# Fitting a nanobody to a nuclear transport factor 2 family protein

A binding site that mixes aromatic rings with charged groups poses a chemical problem. Covering greasy surface is generally favorable, but stripping water from a charge is costly unless a partner takes its place. The target here, a nuclear transport factor 2 family protein from Daejeonella sp., presents just such a mixture to a nanobody's three binding loops, CDR1 to CDR3.

Target sequence: MKKQYLLVLGLLLSTWASAQTLNLEKEAIKKAVNTVFEGMRTSDSAMVKGVFAPNAVLQTIRPAKDGLSAMLSGDRMEPWLKAIAQPKTADQIWNEVMEFDQILIDGNLAQVWGKYIFNIGSKFSHCGTDNITLVKYVDGWKIVYLIDTSKKEGCQ

Starting nanobody: QVQLVESGGGLVQAGGSLRLSCAASGYIAGIFSIGWYRQAPGKERELVAGIFVATDVTYYADSVKGRFTISRDNAKNTVYLQMNSLKPEDTAVYYCAALETKWAPSDYWGQGTQVTVSS

A model of the two together, with the target as the first chain:
């Protein structure tokens, strides 16, 4: 009789500890992604580069000329890092803010999906969805793949 | 899928002015920014000035701030570079370029226009 309560308590404590570990990993992943946005906001290209794994891929989905299908713009990080590093006045600052709508984790793999809004200074530029794949290395979570959409309307 | 055509280059004395034009055509709605770059003989291509298409916010290299002004005429899909107080070190081929997204390199370049500033 008392052993049944101890076994149930042990299962509840085990599930609580697993939930706390998952929550800590989700917060670490959010911090990694938000470090990219902070680096963009502060023109710190080294901060941005530090969140990405070597040979990470960045892409944007664009409408094709027919308006029905998609084109994929592939990119290299170096031109983006150079653009980030340019000194900016307050009205030129790159501001990206993301809602973390989904964070999926399997061990050292994570997938992040969320809506973003991009402003230049206080002026709206565009919005879309960030789809980000991360891998946990010895020095933390790193982005290995980022693909987004970009639109000027339908932002929430 | 953007075409860019520069014009307005030429020879000018130091202290003079020139106005460069970049006529853009094709799919402009997806362009993040349009900018001017320059390349002097034996030097790497460098940013001069640019404009973010959605916001009309401008940006400048330190070497041209206060002397050059970038602007855009949306009705004509044309970007202008007004170059005042020109110096011999401004001598270069000037290129118009378009950034497709914030991640993309500039894959859309004009053919360039020569600017020569004599002393």
């Amino acid at each position: 009789m008392k052993k049944q309560y101890l076994l149930v308590l042990g299962l509840l404590l085990s599930t609580w500890a697993s939930a706390q570990t998952l929550n800590l990993e989700k917060e670490a992943i959010k911090k990694a992604v938000n470090t990219v946005f902070e680096g963009m906001r502060t023109s710190d290209s080294a901060m941005v580069k530090g969140v990405f794994a070597p040979n990470a891929v960045l892409q944007t989905i664009r409408p094709a000329k027919d308006g029905l299908s998609a084109m994929l713009s592939g990119d290299r990080m170096e031109p983006w890092l150079k653009a980030i590093a340019q000194p900016k006045t307050a009205d030129q600052i790159w501001n990206e803010v993301m809602e973390f709508d989904q964070i999926l984790i399997d061990g050292n793999l994570a997938q992040v999906w969320g809506k973003y809004i991009f402003n230049i200074g206080s002026k709206f530029s565009h919005c879309g969805t960030d789809n980000i794949t991360l891998v946990k290395y010895v020095d933390g979570w790193k982005i290995v793949y980022l693909i987004d959409t970009s639109k000027k309307e339908g932002c929430q | 899928q953007v075409q860019l055509v520069e014009s307005g280059g030429g020879l000018v004395q130091a202290g003079g002015s020139l106005r460069l034009s970049c006529a853009a055509s094709g799919y402009i709605a997806g362009i993040f920014s349009i900018g001017w770059y320059r390349q002097a003989p034996g030097k790497e291509r460098e940013l001069v000035a640019g404009i973010f298409v959605a916001t009309d916010v401008t940006y400048y290299a330190d070497s041209v701030k206060g002397r050059f002004t970038i602007s855009r005429d949306n009705a004509k899909n044309t970007v202008y570079l007004q170059m005042n107080s020109l110096k011999p070190e401004d001598t270069a081929v000037y290129y118009c370029a378009a950034l497709e997204t914030k991640w993309a390199p500039s894959d859309y370049w004009g053919q360039g226009t020569q600017v020569t500033v004599s002393s």

All structures and outcomes here are predictions, with no affinity measurements behind them. Each variant adds one mutation to the incumbent, the best design so far, and is compared with it.

## F52R

Replacing the nanobody's F52 with arginine is expected to reduce affinity. This CDR2 phenylalanine rests against the target's W94 and I120, whereas the arginine variant has no reliable predicted placement. A flexible, charged side chain is probably a poor substitute for a ring on this nonpolar surface.

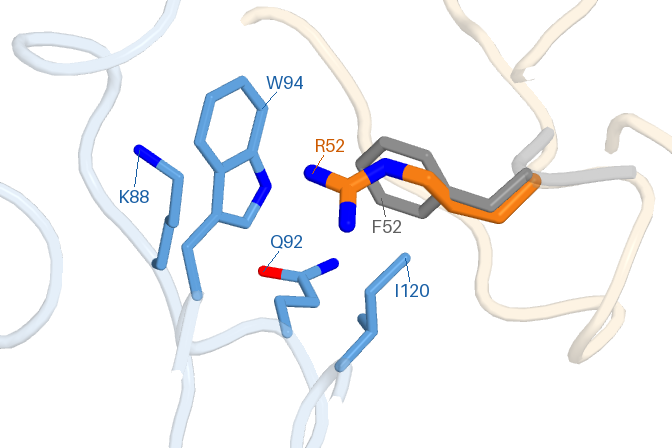
F52R laid onto the earlier design's pose near target Q92, W94 and I120, with the old side chain gray, the new one orange and target residues blue. Only one of the repeated predictions is pictured each time, with dashes for its possible hydrogen bonds; the text counts only contacts that most of the models share.

## F32W

The modelled interaction gets weaker with F32W, in CDR1. The original ring nestles among target residues W94, F118, I120 and H126. With tryptophan, the binding geometry becomes uncertain, perhaps because the larger ring system does not fit among these neighbors.

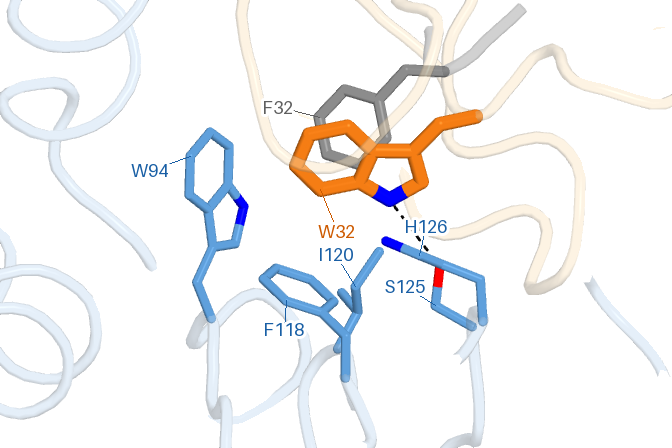
F32W among target residues W94, F118, I120 and H126.

## P105M

P105M, in CDR3, is expected to enhance affinity, and this variant becomes the incumbent. Proline lies against the target's D75 and P79, while methionine meets G74 and D75. Elsewhere, nanobody K102 loses its hydrogen bond to target H126. These contacts do not explain the gain, though removing proline's backbone constraint may let the loop settle more comfortably.

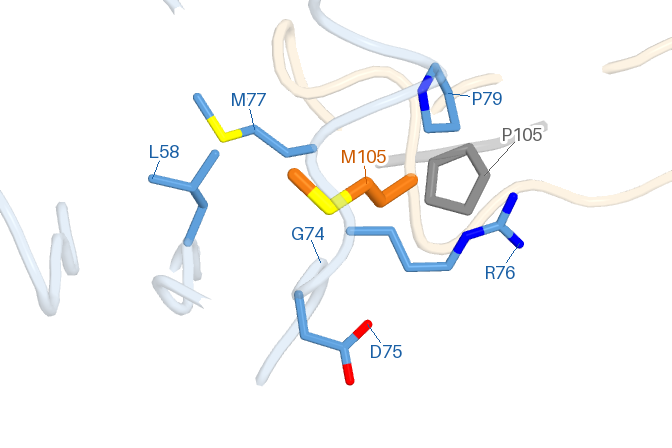
P105M beside target residues G74, D75, R76 and P79.

## A104R

One position earlier, A104R is expected to hurt. The incumbent's alanine sits against target P79, and the arginine variant yields no dependable model of the complex. The long side chain may simply need more room than this part of CDR3 has.

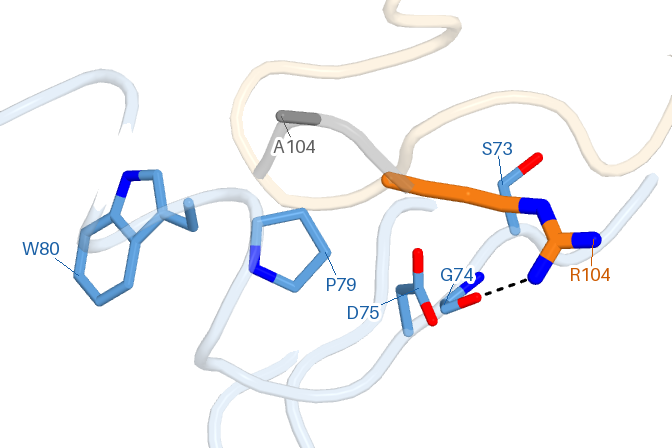
A104R near target residues G74, D75, P79 and W80.

## F52L

Back in CDR2, F52L weakens the modelled interaction. Leucine keeps the contact with target W94 but no longer reaches I120, and the nanobody shifts. It picks up contacts with target K82, Q86 and Q92, while losing others with K123 and S125 and a backbone hydrogen bond to K152. Being hydrophobic seems insufficient here: a broad ring may be needed to span W94 and I120.

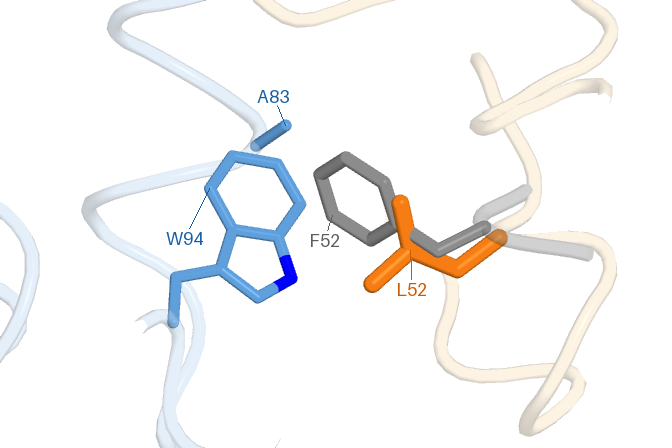
F52L near target A83 and W94, with the old binder laid onto the new pose.

## W103R

The CDR3 mutation W103R is expected to enhance affinity greatly, and it joins P105M in the incumbent. Tryptophan leans on the target's L58, W80, L146 and D148 and hydrogen-bonds to T60.

Arginine gives up the leucines but keeps the W80 contact and the T60 bond. It adds salt bridges to target D75 and D148, a hydrogen bond to the backbone of Q59, and a backbone-to-backbone bond with R76. Nanobody K102 also regains its bond to target H126.

Charge pairing is the likely explanation. Tryptophan covers surface but cannot offset the aspartates' negative charges, while arginine's flat, positive tip can donate hydrogen bonds in several directions.

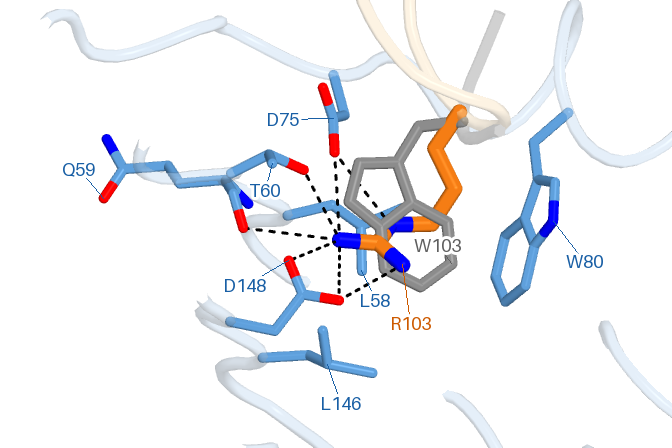
W103R among target residues Q59, T60, D75, W80 and D148.

## F32Y

With F32Y, the modelled interaction gets much weaker. Tyrosine adds only a hydroxyl to the ring that sits among target W94, F118, I120 and H126, yet the variant cannot be placed with confidence. Together with F32W, this suggests a snug site with little tolerance for extra bulk or polarity.

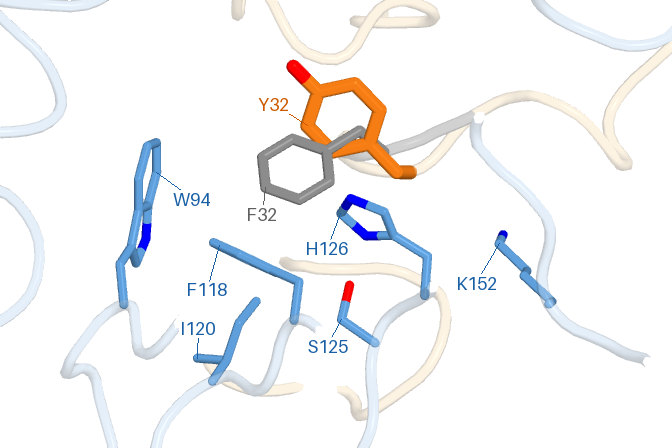
F32Y laid onto the earlier design's pose, with target W94, F118, I120 and H126.

## T101L

A large loss of affinity is predicted for T101L. In the incumbent, this CDR3 threonine touches target T60 and R62 and hydrogen-bonds to D75. The variant gives no trustworthy structure to inspect, but leucine is bigger and lacks the hydroxyl, and either difference could matter.

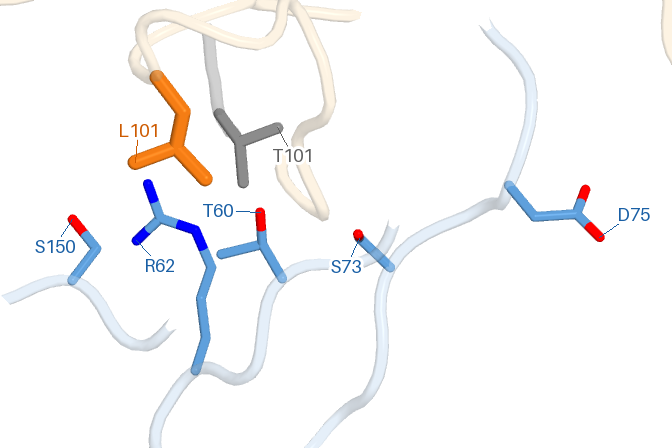
T101L near target residues T60, R62 and D75.

## V57Y

V57Y, in CDR2, is expected to hurt badly. Valine fits against the target's Q92 and I120, and with tyrosine the nanobody's placement becomes unclear. Crowding by the much larger ring is a plausible cause.

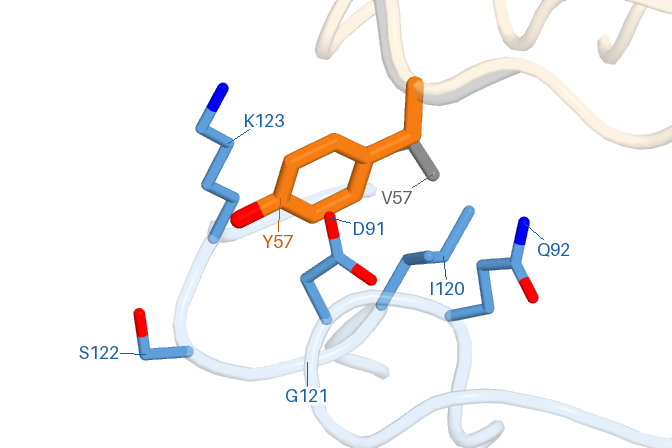
V57Y laid onto the earlier design's pose, near target D91, Q92, I120 and K123.

## F52Y

The modelled interaction gets stronger with F52Y, which is carried forward in the incumbent. Tyrosine preserves phenylalanine's packing against target W94 and I120 and adds a hydrogen bond to W94, although nanobody T55 loses a backbone hydrogen bond to target K123. Unlike arginine or leucine, tyrosine keeps the aromatic ring, and its hydroxyl probably pays off because it finds a partner.

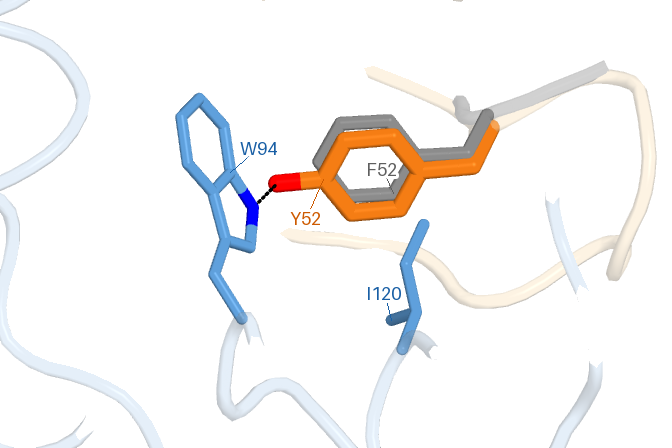
F52Y beside target residues W94 and I120.

## K102Y

In CDR3, K102Y is expected to reduce affinity. Lysine runs along the target's M40, W94 and F118, forms a salt bridge with E96 and hydrogen-bonds to H126. Tyrosine extends the packing to W80 and H126, but loses the H126 hydrogen bond and offers E96 only an uncharged one. The added surface apparently cannot make up for the lost polar pairing.

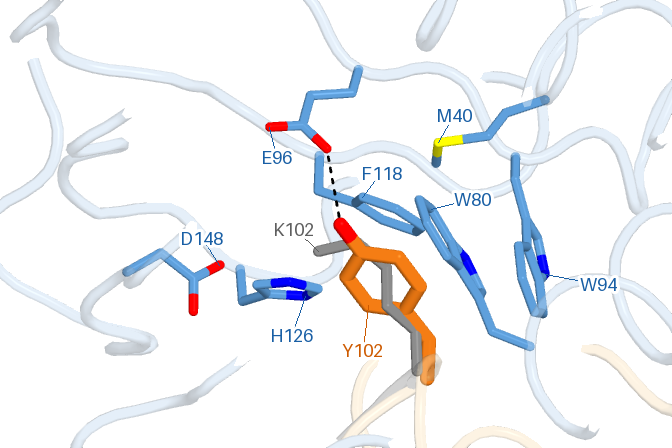
K102Y among target residues M40, W94, E96, F118 and H126.

## T101Y

T101Y sharply weakens the modelled interaction. Tyrosine retains threonine's contact with target T60 and reaches R62 and S150, but drops the hydrogen bond to D75. The effects spread: nanobody R103 loses its T60 hydrogen bond and D75 salt bridge, and nanobody G30 its backbone bond to R62, although K102 gains packing against target H126.

Read alongside T101L, this suggests that a small polar residue both engages D75 and leaves its neighbors room to bond.

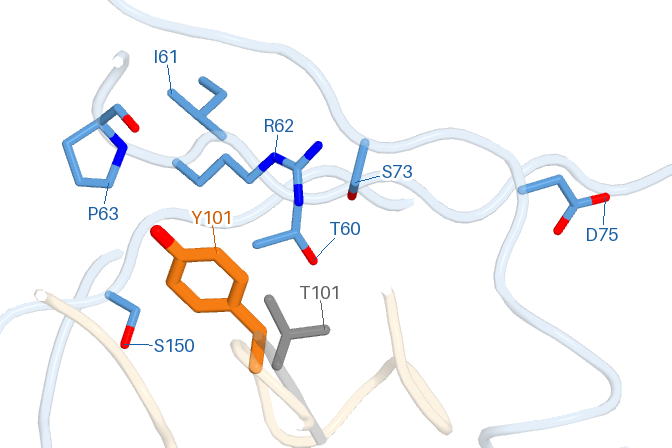
T101Y near target residues T60, R62, D75 and S150.

## A104S

Predicted affinity is essentially unchanged by A104S, so the incumbent stays. Alanine now only grazes target G74 and D75, and serine is similarly loose against D75 and P79. Either small side chain seems acceptable at this lightly engaged position.

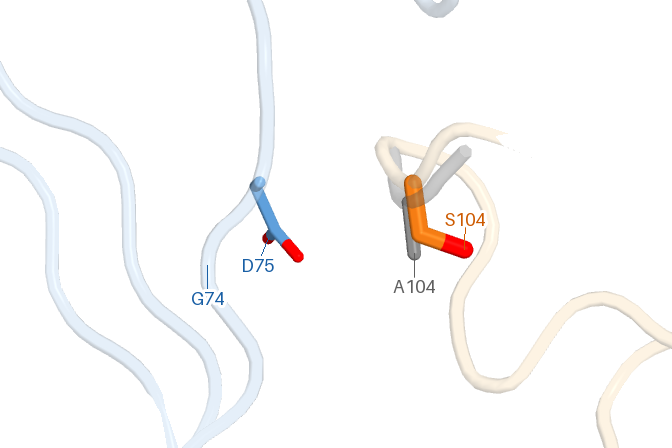
A104S beside target residues G74 and D75.

## M105K

M105K is expected neither to help nor to hurt appreciably, and methionine is retained. In the incumbent it rests on target R76 and P79, whereas lysine merely brushes G74 and R76. Nanobody K102 gains a salt bridge to target D148, while G30 loses its backbone bond to target R62. The tie fits the idea that the earlier gain owes more to removing proline than to methionine's own packing.

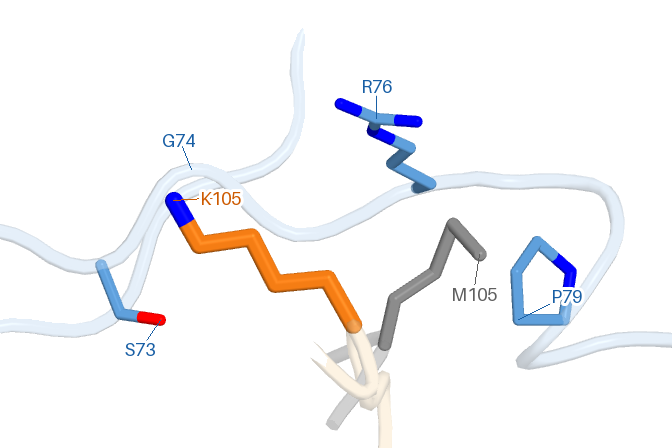
M105K near target residues G74, R76 and P79.

## Y59H

The modelled interaction holds about steady with Y59H, in CDR2, and the mutation is not kept. Tyrosine skims target Q92, and histidine makes only glancing contact with Q86 and Q92. Nanobody Y27, A54 and K102 gain contacts with target M71, K152 and D148, respectively, while G30 loses its bond to target R62. Position 59 itself appears peripheral.

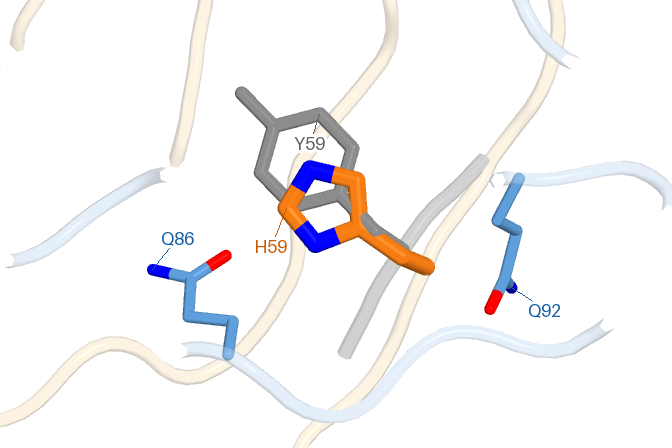
Y59H beside target residues Q86 and Q92.

## The final design: F52Y, W103R and P105M

The best design overall carries F52Y, W103R and P105M. Its interface is modelled with confidence, and its predicted binding is far stronger than that of the starting nanobody.

Final nanobody: QVQLVESGGGLVQAGGSLRLSCAASGYIAGIFSIGWYRQAPGKERELVAGIYVATDVTYYADSVKGRFTISRDNAKNTVYLQMNSLKPEDTAVYYCAALETKRAMSDYWGQGTQVTVSS

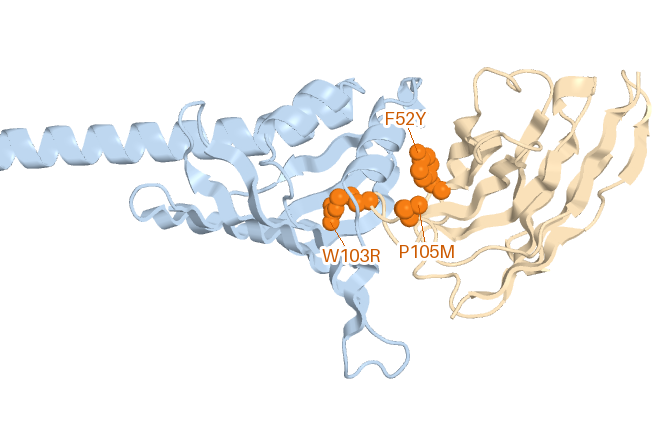
The whole final complex, with the target pale blue, the nanobody pale orange and the side chains that differ from the start as orange spheres.

## What this target wants from a binder

On the target's nonpolar patch around W94, F118 and I120, the predictions favor closely fitted rings: phenylalanine at nanobody position 32, and tyrosine at 52, where the hydroxyl has a partner. Compact valine suits nearby position 57.

For the target's acidic residues, they favor positive side chains in CDR3, with K102 paired to target E96 and R103 to target D75 and D148. A small hydrogen-bonding threonine at 101 completes that network. There is more freedom around it, with alanine or serine at 104, methionine or lysine at 105, and tyrosine or histidine at 59.

The predictions argue against enlarging positions 32, 57 or 101, placing arginine at 104, keeping proline at 105, and removing the ring at 52 or the charge at 102. At this site, they reward matching each side chain's size and charge to its neighbors over simply adding contact surface.